# Editing a minibinder against L-threonylcarbamoyladenylate synthase

Our target was L-threonylcarbamoyladenylate synthase from Mycoplasmatota.

Target sequence: MINWEKLWLVETDTVCGIGCFFNDCNLDDLYAAKNRNKEKKIMILVGSIQQAESFKQWNKQASKWAKINWPGAHSIIVNNQGFRMPNSEKLCNFLLKNGPMYLTSANISGEPTLSLKQAKKVFKNISNFVKIEPENITNNPSSIYDLNKKIFYR

Starting binder: SDREELREEYERYMRDFLEEMRRSGASAADFERFVELFREAIDGNYTREEFQSLADSALWLLWPI

Here is the predicted structure of the unmutated complex.
């Protein structure tokens, strides 16, 4: 049974996200809500570089990269975990106040990404929402750099 | 041969992954970049382990955020 109370629909500077707080989440609920294979990867969004620095996967090279690229539509993978600091002051402040979040595209697995309005109609049991300034939303997903393999995936 | 079978396995995986990318609304640029990455692996005679490592990491592409 899905614990919908911990799931959120979150506007981001790229695409609308669905997820939960890193420290207060059962990822099985998120996978079930998206009808998603558990092997799929989920980014962690942070409100600052310092918040990312608290993760065991993080290192000094990642911090150097982030100082150049963040806040922005630029994700980094460090030791098999993805991170991004979004280009939205509202969202970053929310993450700083409440903690980092696991976030992935707000869609059913294998289907197109949705706006927040569309996502509310699809994920009717989720009552937790974050809106940001519309001018910050690009509707284009972030670039992805793998620090360990030195490969740009997108 | 074992190499030809491995190459066919890689090409099948690439096709399935590209289809999922298309369904997920990937841009033309994302599509082309991923084709390039897998083509390089296939043409470079990656070991099964090297290919699997690339394929596992490429799963990050399926979830735009």
């Amino acid at each position: 049974m899905i614990n919908w109370e911990k799931l959120w629909l979150v506007e981001t500077d790229t695409v609308c996200g669905i997820g939960c707080f890193f420290n207060d989440c059962n990822l099985d609920d998120l996978y079930a809500a998206k009808n998603r294979n558990k092997e799929k990867k989920i980014m962690i969004l942070v409100g600052s570089i310092q918040q990312a620095e608290s993760f065991k996967q993080w290192n000094k090279q990642a911090s150097k990269w982030a100082k150049i690229n963040w806040p922005g539509a630029h994700s980094i993978i460090v030791n098999n975990q993805g991170f991004r600091m979004p280009n939205s002051e509202k969202l970053c402040n929310f993450l700083l106040k409440n903690g980092p979040m696991y976030l992935t595209s707000a869609n059913i697995s294998g289907e197109p990404t949705l706006s927040l309005k569309q996502a509310k109609k699809v994920f009717k049991n989720i009552s937790n929402f974050v809106k940001i300034e519309p001018e910050n939303i690009t509707n284009n997903p972030s670039s992805i750099y793998d620090l360990n393999k030195k490969i740009f995936y997108r | 041969s074992d190499r030809e079978e491995l190459r066919e396995e890689y090409e099948r995986y690439m096709r399935d992954f590209l289809e999922e990318m298309r369904r997920s609304g990937a841009s033309a640029a994302d599509f082309e970049r991923f084709v390039e990455l897998f083509r390089e692996a296939i043409d470079g005679n990656y070991t099964r382990e090297e290919f699997q490592s690339l394929a596992d990491s490429a799963l990050w592409l399926l979830w735009p955020i």

Nothing here was measured in an experiment; all structures and binding effects were computational predictions.

## S24P, D30A and D56E

The S24P, D30A, D56E variant was predicted to bind more weakly than the starting design, which we kept. It could not be placed reliably on the target. Binder D30 and D56 had formed salt bridges with target R154 and K41, respectively, and alanine could not preserve the first. Proline may also have strained the first helix, where S24 had grazed the target's G110 loop.

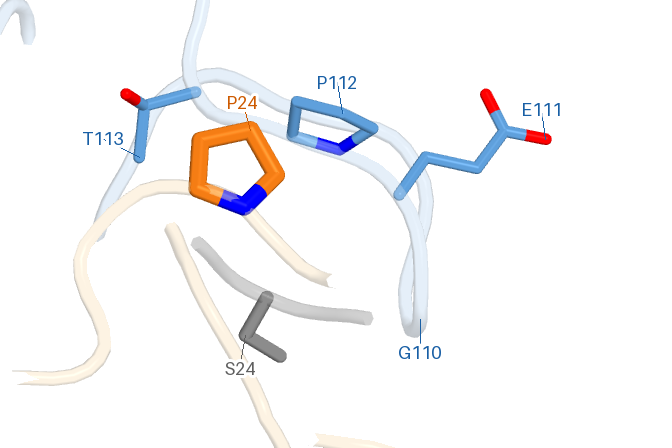
S24P, overlaid on the earlier pose near target G110 to T113, with the old side chain gray, the new one orange and target residues blue. Only one of the repeated predictions is pictured each time, with dashes for its possible hydrogen bonds; a bond that most other predictions lack is treated as absent in the text.

## R33Y, L37M and L59Q

The predicted effect of R33Y, L37M and L59Q was a reduction in binding, so the start remained the best design so far. In the second helix, R33 had hydrogen-bonded to the target's F152 backbone, and L37 had rested against target I151 and Y153. Binder L59 had been marginal. The variant's pose was uncertain, but reshaping the contacts along this target strand may have hurt.

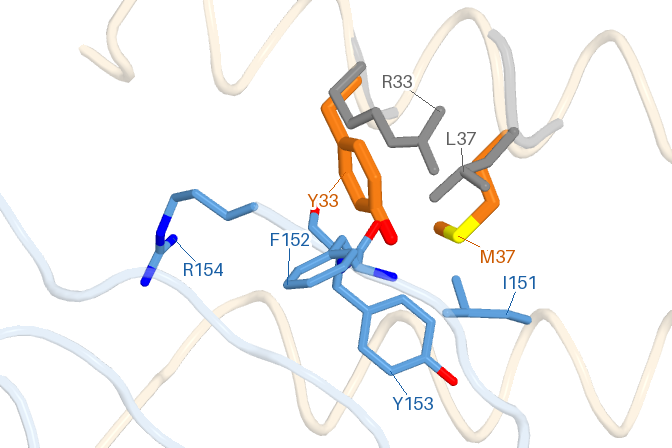
R33Y and L37M, overlaid on the earlier pose beside target I151 to R154.

## D30V, S53P and D56K

Now, with D30V, S53P and D56K, predicted binding got much worse, and no dependable pose emerged. Valine removed the charge facing target R154, while lysine put a positive charge where D56 had paired with target K41. Proline removed the hydroxyl that had bonded to target K149 and risked kinking the third helix.

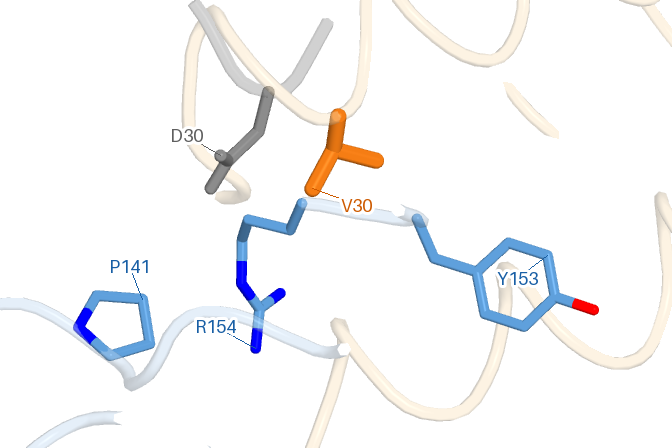
D30V, overlaid on the earlier pose near target P141, Y153 and R154.

## S24D, S57N and W60Y

Per the model, S24D, S57N and W60Y together probably boosted affinity greatly, and this became the best design so far. In the third helix, S57 had hydrogen-bonded to target K149 and Y153. Asparagine instead bonded to target K41, N80 and D146 while nestling against I77 and Y153.

Binder Y60 filled much the same pocket as tryptophan, among target K41, I42, M43 and I77, but added hydrogen bonds to Q81 and the G82 backbone. Position 24 stayed peripheral. The richer polar network plausibly explained the gain, though no edit was tested alone.

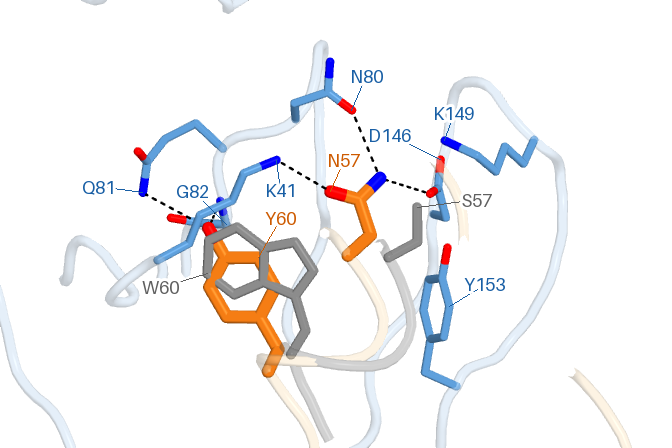
W60Y and S57N with target K41, N80, Q81, G82, D146, K149 and Y153.

## D56Q, A58P and I65P

The predicted verdict on D56Q, A58P and I65P was sharply worsened binding, with no trustworthy placement. Binder D56 now only brushed target K41, but A58 lay against target Y153, where proline could disrupt the binder's helix. The terminal I65 had tucked against target M43, L45, L103 and T104 and made backbone hydrogen bonds with T14 and S142. Proline, lacking a backbone NH, probably suited that site poorly.

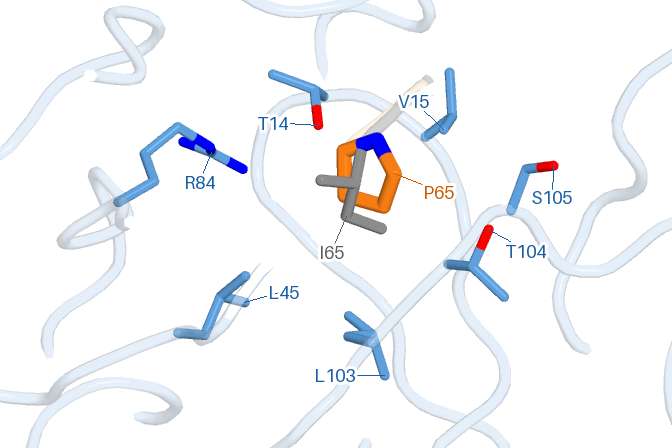
I65P among target T14, V15, L45, R84, L103, T104 and S105.

## E49A and W63G

For the binder carrying E49A and W63G, predicted association was favored over the best design so far, and we carried both forward. Position 49 had no lasting target contact before or after. In the tail, W63 had leaned on target R36, K40, I42 and T104. Glycine gave up that packing, but its backbone hydrogen-bonded to target T104 and S105, as binder P64 lost its S105 contacts. I would infer that a small, flexible residue let the main chain settle closer.

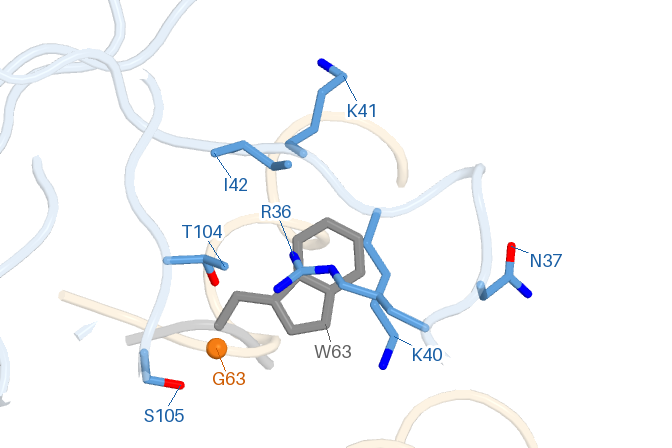
W63G near target R36, K40, I42, T104 and S105.

## N57D and L61W

The N57D, L61W variant was predicted to be a far weaker binder than the best design so far, and its pose was unresolved. Aspartate lacked asparagine's hydrogen-bond donor and brought negative charge toward target D146. Tryptophan may have been too bulky where L61 had fitted against target Y153 and R154.

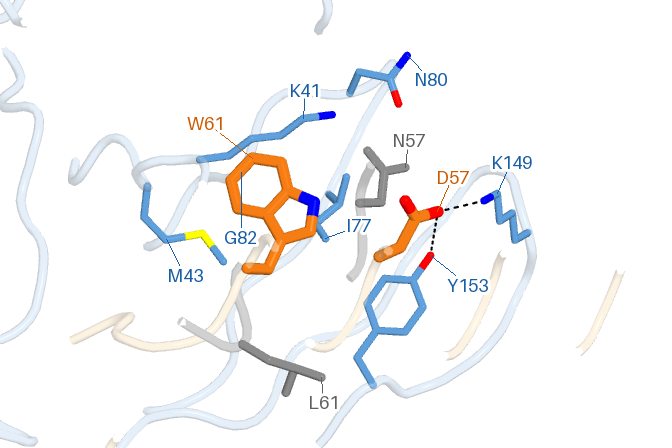
L61W and N57D with target K41, M43, I77, N80, K149 and Y153.

## R33N, G63D and I65F

The computed effect of R33N, G63D and I65F was a large reduction in binding. Binder N33 still reached the target's F152 backbone but no longer lay against Y153, and binder D30 lost its salt bridge to target R154.

In the tail, D63 gained a salt bridge with target R36 but lost glycine's backbone pairing with S105. Binder F65 kept the hydrophobic contacts yet lost backbone bonds to target R84 and S142. Bulkier side chains may have displaced the tail's main chain, at a cost the new contacts did not repay.

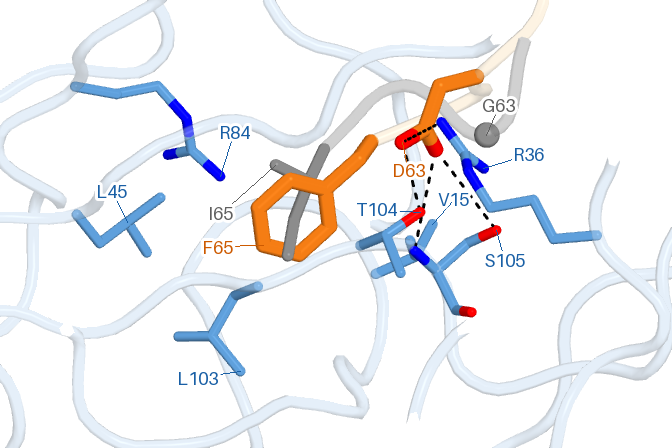
I65F and G63D among target R36, L45, R84, L103, T104 and S105.

## R22A, L37D and L59K

When it came to R22A, L37D and L59K, modelled binding got far worse. Binder R22 had only skimmed target G110. Lysine at 59 stayed against target K41 and added a salt bridge to E39. However, D37 lost leucine's packing against target Y153, and binder R33 lost its bond to the target's F152 backbone. Putting a charge at a hydrophobic contact seemed the likeliest cost.

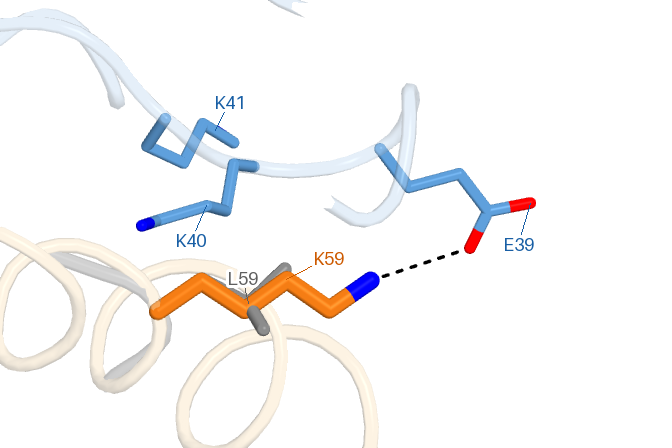
L59K beside target E39, K40 and K41.

## L37E and N57R

According to the model, L37E and N57R probably lowered affinity severely, leaving no credible pose. Glutamate put a charge where leucine had met the ring of target Y153. Arginine was probably too long for the site where N57 had bridged target K41, N80 and D146.

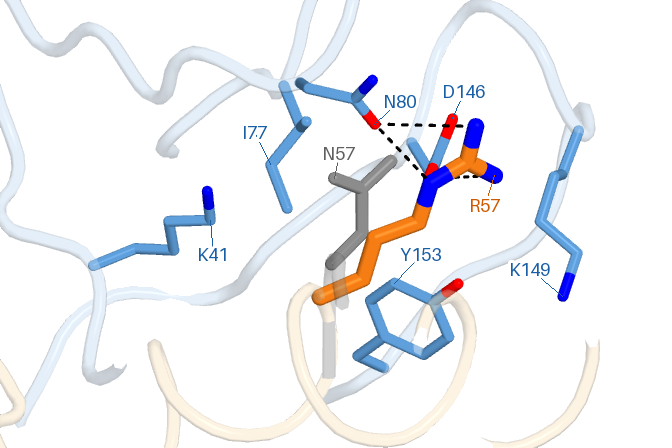
N57R near target K41, I77, N80, D146, K149 and Y153.

## L61N and P64A

For L61N and P64A, the computed verdict was much poorer binding, without a reliable placement. Asparagine offered less nonpolar surface than leucine to target Y153 and R154. Alanine removed the ring that had sat against target P141 and may have loosened the binder's tail.

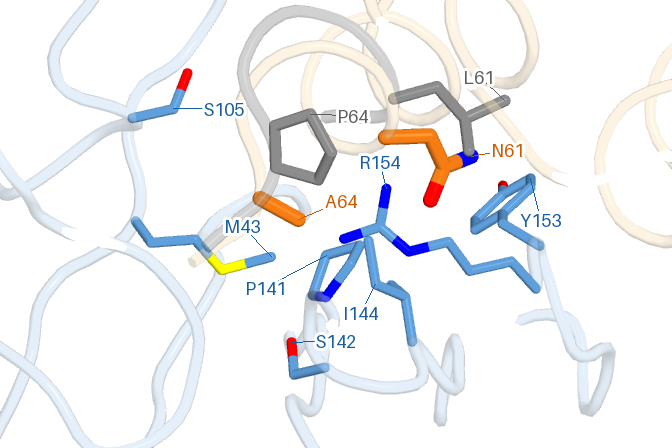
P64A and L61N near target S105, P141, S142, Y153 and R154.

## D24S and Y60L

With D24S and Y60L, predicted association was strongly disfavored relative to the best design so far. The restored serine actually gained contact with target G110, including a backbone hydrogen bond. Leucine still touched target K41, I42, M43 and I77, but lost all of tyrosine's contacts with N80, Q81 and G82. That suggested the pocket rewarded an aromatic side chain that could reach its polar edge.

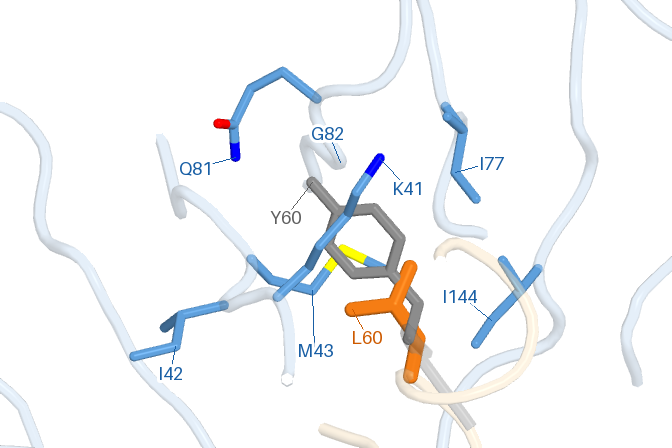
Y60L among target K41, I42, M43, I77, Q81 and G82.

## N57Q and L61R

The N57Q, L61R variant was expected to bind far more weakly than the best design so far, and its position was uncertain. Glutamine kept the amide, but its extra length may have misaligned the bonds to target K41, N80 and D146. Arginine replaced a hydrophobic contact with a positive charge beside target R154.

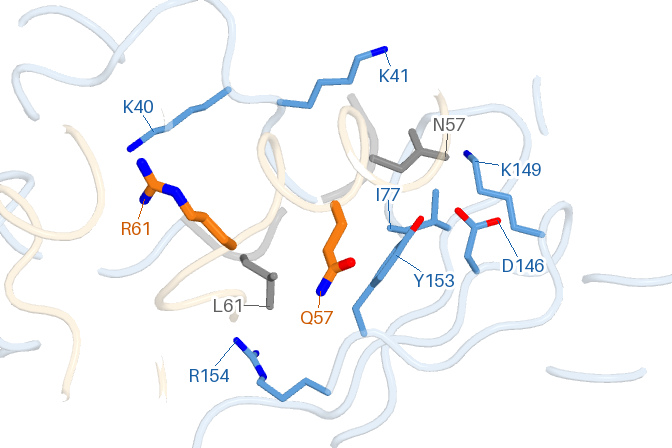
N57Q and L61R with target K41, I77, D146, Y153 and R154.

## N57K, L59E and P64Y

The modelled effect of N57K, L59E and P64Y was a steep drop in binding, with no convincing pose. Lysine could not both donate and accept hydrogen bonds as N57 had. Glutamate replaced leucine against target K41, and tyrosine replaced the compact proline against target P141. Their separate contributions remained unknown.

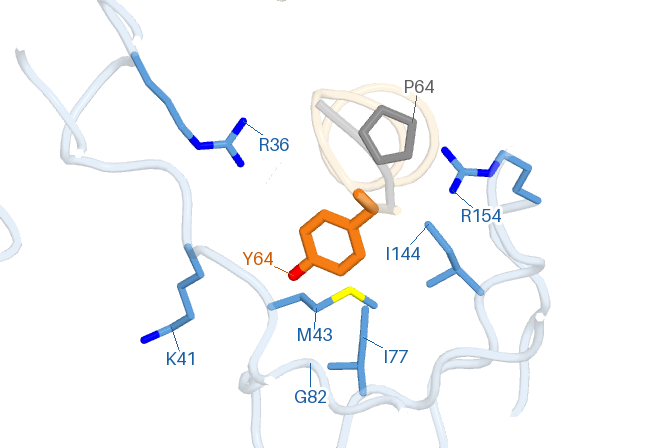
P64Y near target R36, K41, M43, I77, I144 and R154.

## D56Y and P64K

As for D56Y and P64K, predicted binding got much worse, and the model could not settle on a placement. Binder D56 had made little contact with target K41, so I would suspect the loss of proline's rigidity and fit against target P141. Still, both edits made the binder more positive beside a lysine-rich target loop.

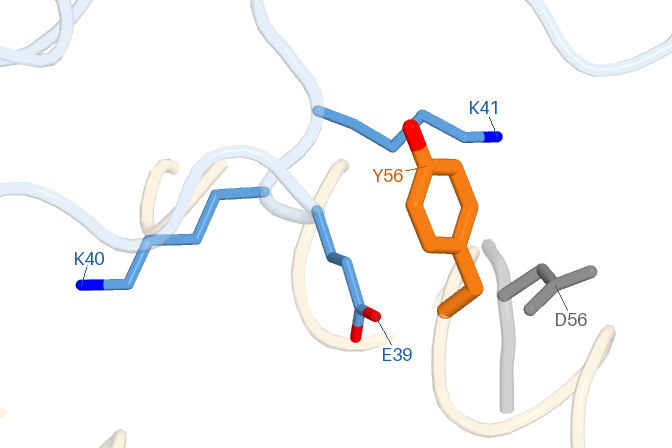
D56Y, overlaid on the earlier pose beside target E39, K40 and K41.

## F34V and L59A

Per the model, F34V and L59A probably raised affinity, and we kept both. Binder position 34, in the second helix, had no persistent target contact either way. Alanine at 59 touched target K40 where leucine had touched K41, and binder N57 lost its hydrogen bond to K41. These contacts did not explain the gain.

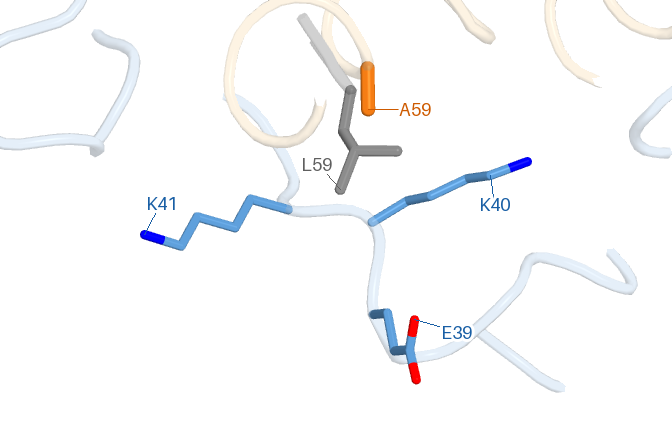
L59A beside target E39, K40 and K41.

## What this target wants from a binder

That last variant was the best overall, combining S24D, F34V, E49A, S57N, L59A, W60Y and W63G. It had a confidently modelled interface and was predicted to bind far better than the start.

Final binder: SDREELREEYERYMRDFLEEMRRDGASAADFERVVELFREAIDGNYTRAEFQSLADNAAYLLGPI

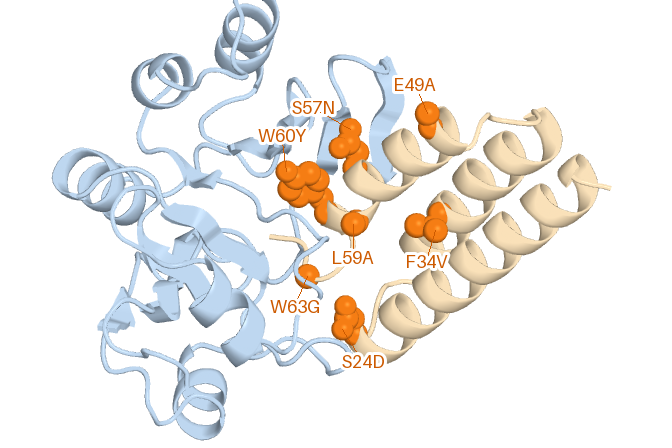
The whole final complex, with the target pale blue, the binder pale orange and the side chains that differ from the start as orange spheres.

Because edits always came in groups, these preferences were inferences. The predictions favored an interface carried by the binder's third helix and tail. Position 57 suited a short, neutral amide bonding to target N80 and D146. Position 60 suited tyrosine, with its ring against target M43 and I77 and hydrogen bonds around Q81. Leucines at 37 and 61 covered target Y153.

In the tail, the predictions favored glycine at 63 for backbone bonds with target T104 and S105, proline at 64 against P141, and isoleucine at 65 against M43 and L103, with its backbone paired to S142. Around the edge, the favored design kept binder E20 paired with target K40, D30 with R154, and R33 with the F152 backbone, and had a small residue at 59.

The predictions argued against new prolines in the helices, charges at 37, 57 or 61, a longer side chain at 57, leucine at 60, and extra bulk in the tail. A new salt bridge was no guarantee of better predicted binding when existing packing or backbone hydrogen bonds were lost alongside it.